# A nanobody against the immunity protein Imm1

The surface covered on Imm1, an immunity protein from Bacillota, combined an acidic loop, a helical segment bearing a tyrosine, and a glutamate-rich stretch at the end of the chain. All structures and binding outcomes here came from computation, and none was measured.

Target sequence: MFINDLNCCHEYSDYEEYEQQIRQILYAGQDNEIHLYHEESTDDPCTLSILVKGRQAVVNYFSEDNEEIFASIGDLGREDDFRWQIGGNDYSVAGYQILSIEKALQCASAFFHTQEKPSCIEWEEL

Starting nanobody: QVQLVESGGGLVQAGGSLRLSCAASGSNFSRGVYGWYRQAPGKERELVAAILGGGGSTYYADSVKGRFTISRDNAKNTVYLQMNSLKPEDTAVYYCAARSALRRDPYWGQGTQVTVSS

Residues are numbered sequentially along each chain, not by an antibody scheme. The nanobody's framework met the target loop from Leu76 to Glu79, while its three binding loops, CDR1 to CDR3, also reached Tyr96 and the stretch from Glu122 to Leu126. Each variant carried substitutions in the nanobody and was compared with its parent, the best design so far.

## CDR3 and the target's strands

Ser100Asn replaced a CDR3 serine that hydrogen-bonded to target Glu124. With this substitution, the binder was predicted to hold the target less firmly. Asparagine only grazed Tyr96 and Glu124, suggesting that its longer side chain fitted the site poorly.

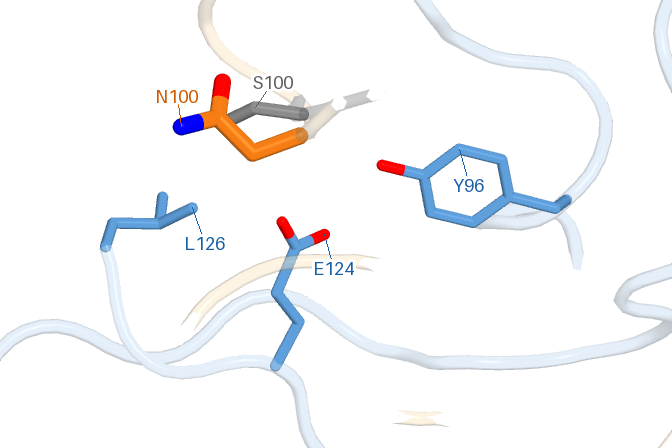
Ser100Asn, with the old side chain in gray, the new one in orange, and target Tyr96, Glu124 and Leu126 in blue. Dashes in these pictures mark polar contacts in a single prediction; only those that persist from model to model count as bonds in the text.

Arg104Leu was examined next, at a CDR3 arginine lying near the like charge of target Arg83. Predicted binding was enhanced, and the variant became the parent. Leucine packed against target Asp81, Ser92, Val93 and Ala94, probably both relieving repulsion and burying more surface.

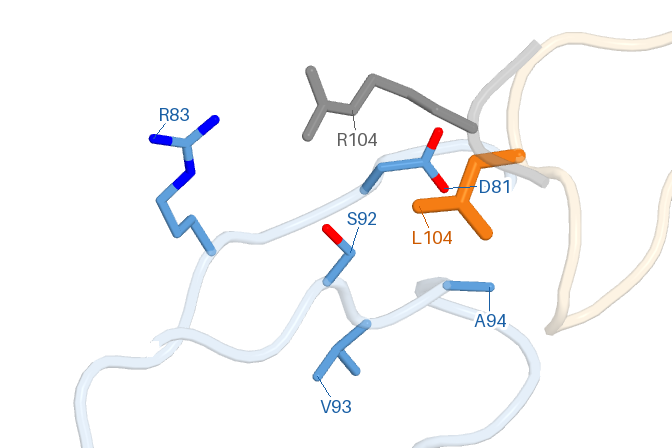
Arg104Leu beside target Asp81, Arg83, Ser92, Val93 and Ala94.

## CDR2, the acidic loop and Glu122

Ala50Arg and Gly54Ser were made together in CDR2, where the alanine brushed target Leu76 and the glycine had no stable contact. The binder bearing both performed much like the parent in the prediction, and neither was kept. Arg50 packed against Leu76, hydrogen-bonded to its backbone and formed a salt bridge with target Glu79, while Ser54 grazed target Trp123. These gains may have been offset, since binder Val33 lost its packing on Leu76 and binder Arg99 its bond to the Glu79 backbone.

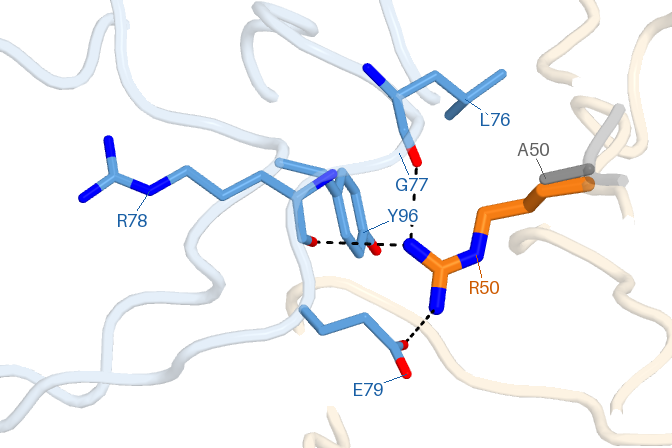
Ala50Arg beside target Leu76, Gly77, Arg78 and Glu79.

Ser57Trp replaced a serine that made two hydrogen bonds to target Glu122, one through its backbone. With tryptophan, the binder was expected to hold the target far less firmly. No reliable binding arrangement emerged, possibly because the bulky ring could not fit where the small hydroxyl had bonded.

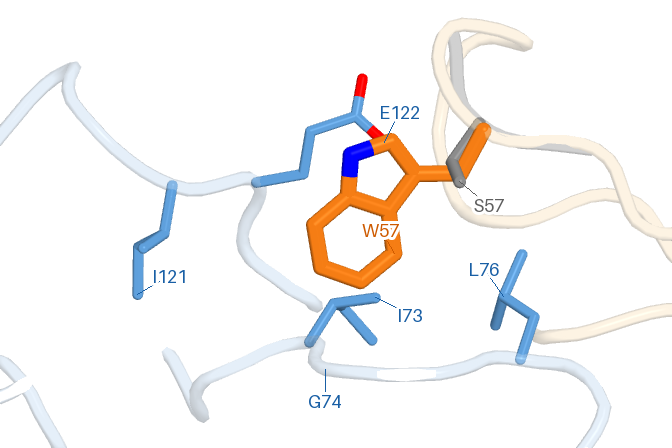
Ser57Trp laid onto the parent's pose, near target Ile73, Leu76, Ile121 and Glu122.

Ala50Arg was then examined alone, again replacing the light contact with target Leu76. Computed binding was essentially unaffected, and the parent was retained. Arginine packed against Leu76, bonded to the backbones of target Leu76 and Arg78, and paired with Glu79. Binder Arg99 again lost its bond to the Glu79 backbone, suggesting that the two arginines competed for the loop.

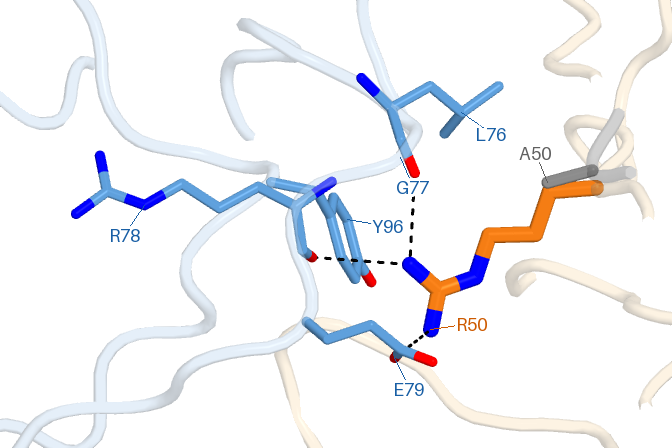
Ala50Arg with target Leu76, Arg78, Glu79 and Tyr96.

Tyr59Asn removed a ring that rested on target Leu76 and Gly77. The binder bearing it underperformed the parent in the prediction. Asparagine contacted the same residues, but presumably covered them less fully than the broad aromatic ring.

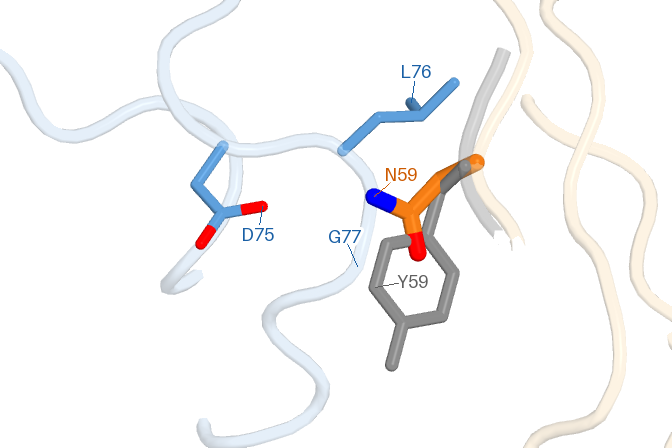
Tyr59Asn beside target Asp75, Leu76 and Gly77.

## The surface around target Tyr96

Arg99Tyr replaced a CDR3 arginine that bonded to the backbone of target Glu79, formed a salt bridge with Asp81 and lay against Tyr96. With tyrosine, the binder was predicted to hold the target far less firmly. The complex could not be modelled with confidence, perhaps because a rigid, neutral ring could not replace a flexible cation among acidic residues.

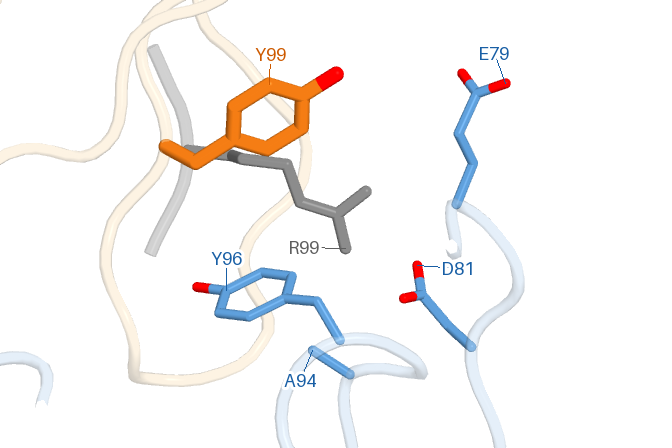
Arg99Tyr laid onto the parent's pose, near target Glu79, Asp81, Ala94 and Tyr96.

Gly32Lys and Ala101Val were examined together. The CDR1 glycine skimmed target Glu124 and Glu125, while the CDR3 alanine touched target Gln97 and bonded through its own backbone to Tyr96 and Glu124. Predicted binding was greatly diminished. Lys32 found no lasting partner, and Val101 added packing against target Ala71 and Leu126 but lost the bond to Glu124. Binder Gly56 gained a backbone bond to target Glu122. The branched valine may have displaced CDR3, but neither substitution could be blamed individually.

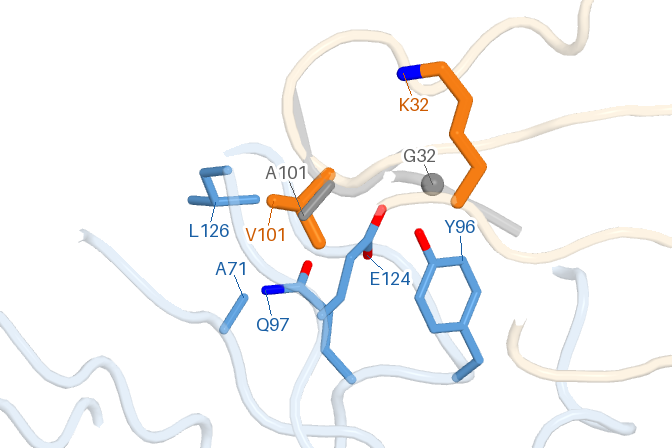
Ala101Val and Gly32Lys with target Ala71, Tyr96, Gln97, Glu124 and Leu126.

Ser100Arg changed a serine that, in this parent, only brushed target Tyr96 and Glu124. The binder bearing it fell far below the parent in computed binding. Arginine made the same marginal contacts, but others shifted. Despite gains such as a backbone bond from binder Gly32 to Glu124, the losses included the salt bridge from binder Arg31 to target Glu125. The long side chain may have disturbed the seating of the loops.

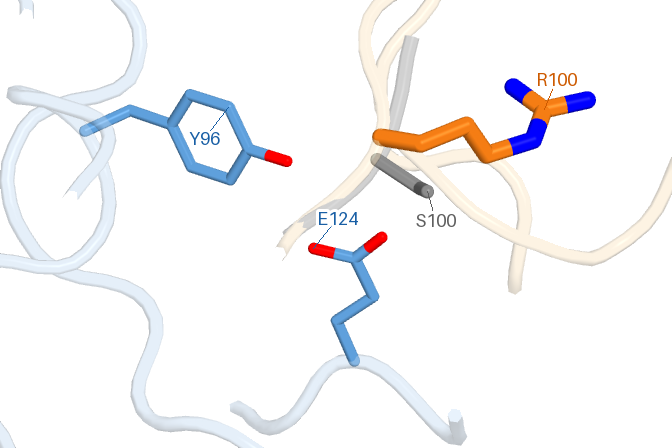
Ser100Arg beside target Tyr96 and Glu124.

Ser100Trp replaced the same lightly engaged serine. With tryptophan, the modelled binder held the target far less firmly. The ring added no substantial contact. Since amide, cationic and aromatic replacements all fared worse, small size was probably what this position required.

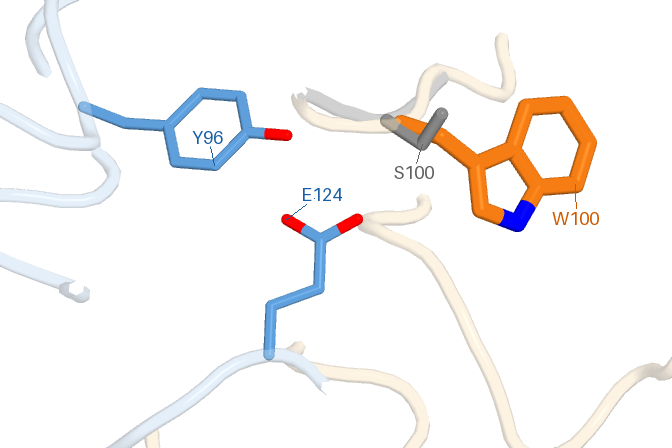
Ser100Trp beside target Tyr96 and Glu124.

## Near target Leu76 and Leu126

Thr58Leu was examined in CDR2, where threonine made only glancing contact with target Leu76. Predicted binding was sharply diminished. Leucine touched Leu76 just as lightly, so the contacts did not explain the loss.

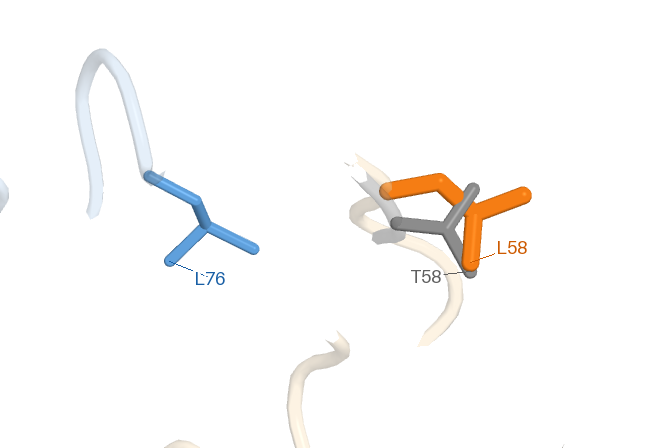
Thr58Leu beside target Leu76.

Leu102Gly removed a CDR3 side chain that rested on target Leu126. The binder bearing it was predicted to perform like the parent, which was retained. Glycine scarcely reached Leu126, but binder Ser100 regained its hydrogen bond to target Glu124, possibly compensating.

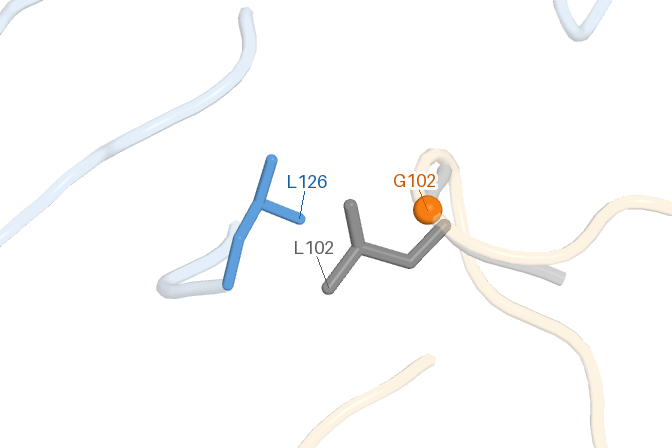
Leu102Gly beside target Leu126.

Ala101Leu enlarged the alanine that touched target Gln97 and bonded through its backbone to Tyr96 and Glu124. With leucine, the binder was expected to hold the target far less firmly. Leucine packed more widely but lost the bond to Tyr96, while binder Arg31 lost its contacts with target Leu126 and binder Leu52 its packing on Glu124. As in the valine-containing variant, extra bulk seemed to prevent the two backbone bonds from forming together.

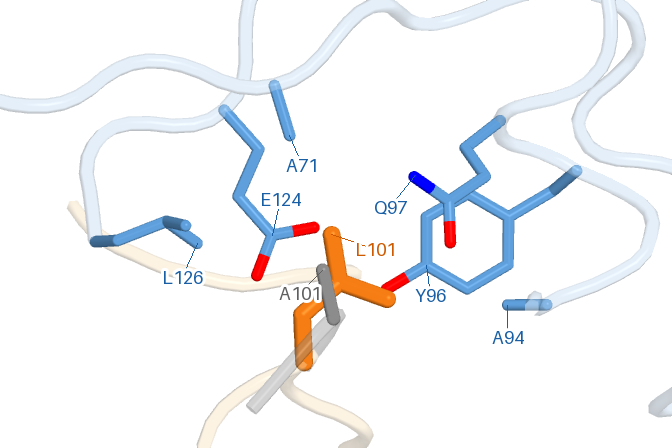
Ala101Leu among target Ala71, Tyr96, Gln97, Glu124 and Leu126.

## The salt bridges and neighbouring CDR2

Arg99Val was examined at the arginine that engaged target Glu79, Asp81 and Tyr96. Computed binding was greatly diminished, and the binder could not be placed reliably. Like tyrosine, valine lacked the positive charge that this site appeared to need.

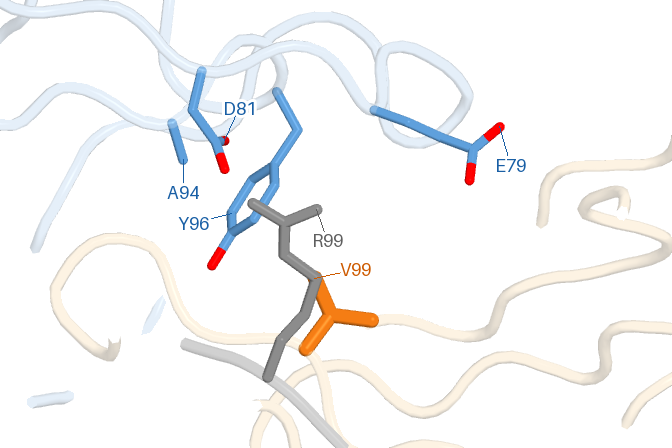
Arg99Val laid onto the parent's pose, near target Glu79, Asp81, Ala94 and Tyr96.

Arg31His replaced a CDR1 arginine that lay against target Glu125 and Leu126, forming a salt bridge with the first and bonding to the backbone of the second. The binder bearing it roughly matched the parent in predicted binding and was not kept. Histidine preserved only the packing on Glu125, suggesting that these polar contacts, perhaps exposed to water, contributed little.

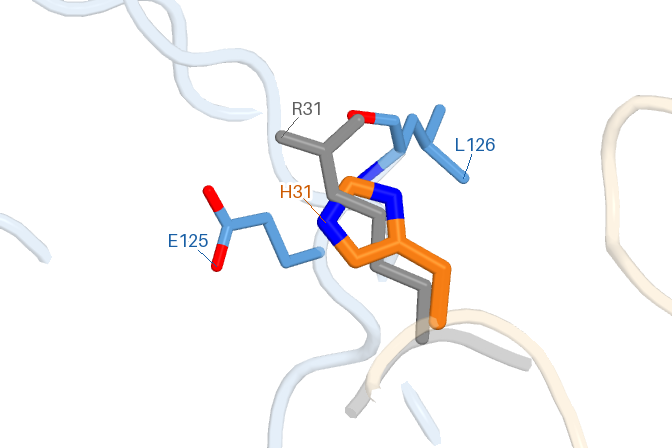
Arg31His beside target Glu125 and Leu126.

Ala50Arg and Arg99Lys together changed the alanine near target Leu76 and the arginine contacting Glu79, Asp81 and Tyr96. With both, the binder was predicted to hold the target more firmly, and it became the parent. Lys99 kept the Asp81 salt bridge and Tyr96 packing without bonding to Glu79, while Arg50 lay against Leu76 and bonded to the backbones of target Leu76 and Arg78. Because Ala50Arg alone had been neutral, the shorter lysine may have eased competition for the loop, although Arg99Lys was never tried alone.

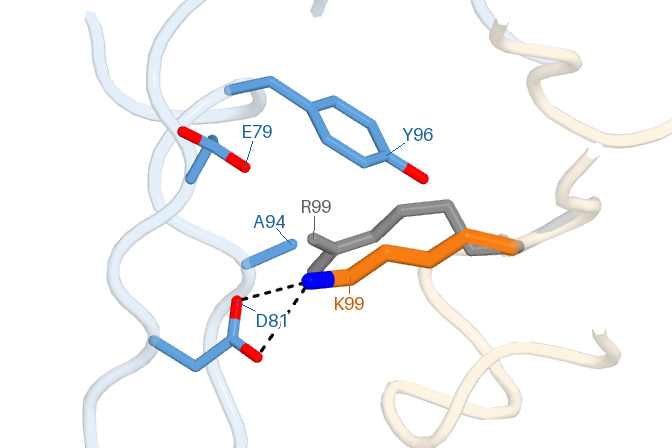
Arg99Lys beside target Glu79, Asp81, Ala94 and Tyr96.

Gly53Met was examined at a CDR2 glycine with no persistent target contact. Predicted binding was enhanced, and the substitution was kept. Methionine made no stable contact either, but binder Ser57 changed from packing against target Glu122 to hydrogen-bonding with it. An indirect effect on the shape of CDR2 was plausible, though unproven.

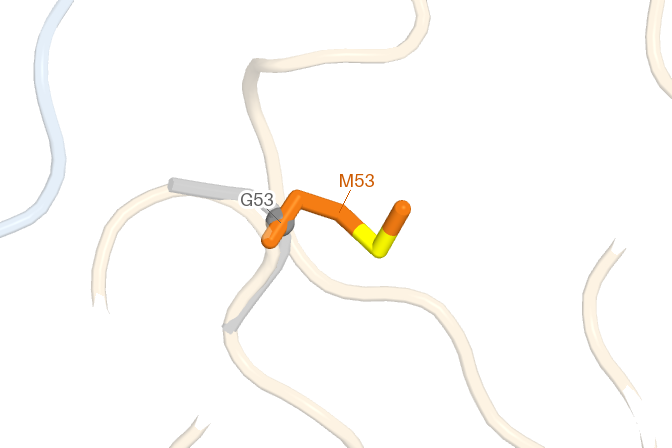
Gly53Met, with no target residue close enough to be drawn.

## The interface as a whole

The best design carried Ala50Arg, Gly53Met, Arg99Lys and Arg104Leu. Its predicted binding was far better than that of the starting nanobody, and its interface was modelled with confidence.

Final nanobody: QVQLVESGGGLVQAGGSLRLSCAASGSNFSRGVYGWYRQAPGKERELVARILMGGGSTYYADSVKGRFTISRDNAKNTVYLQMNSLKPEDTAVYYCAAKSALRLDPYWGQGTQVTVSS

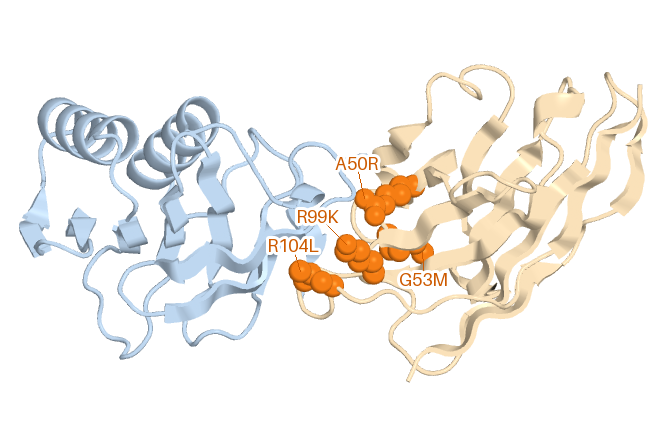
The final complex, with the target in pale blue, the binder in pale orange and the substituted side chains as orange spheres.

The predictions favored a positive side chain at binder position 99, facing target Asp81 and Tyr96, best supplied by lysine with Arg50 bonding to the target loop's backbone. At position 104, near target Arg83, they preferred leucine to a like charge. They also favored small residues at binder Ser57, Ser100 and Ala101, the Tyr59 ring over target Leu76 and Gly77, and, for less evident reasons, Thr58 and Met53 in CDR2. Binder positions 31 and 102 tolerated the smaller residues tried. The changes to avoid were removing the charge at 99, losing the ring at 59, and adding bulk at 57, 58, 100 or 101.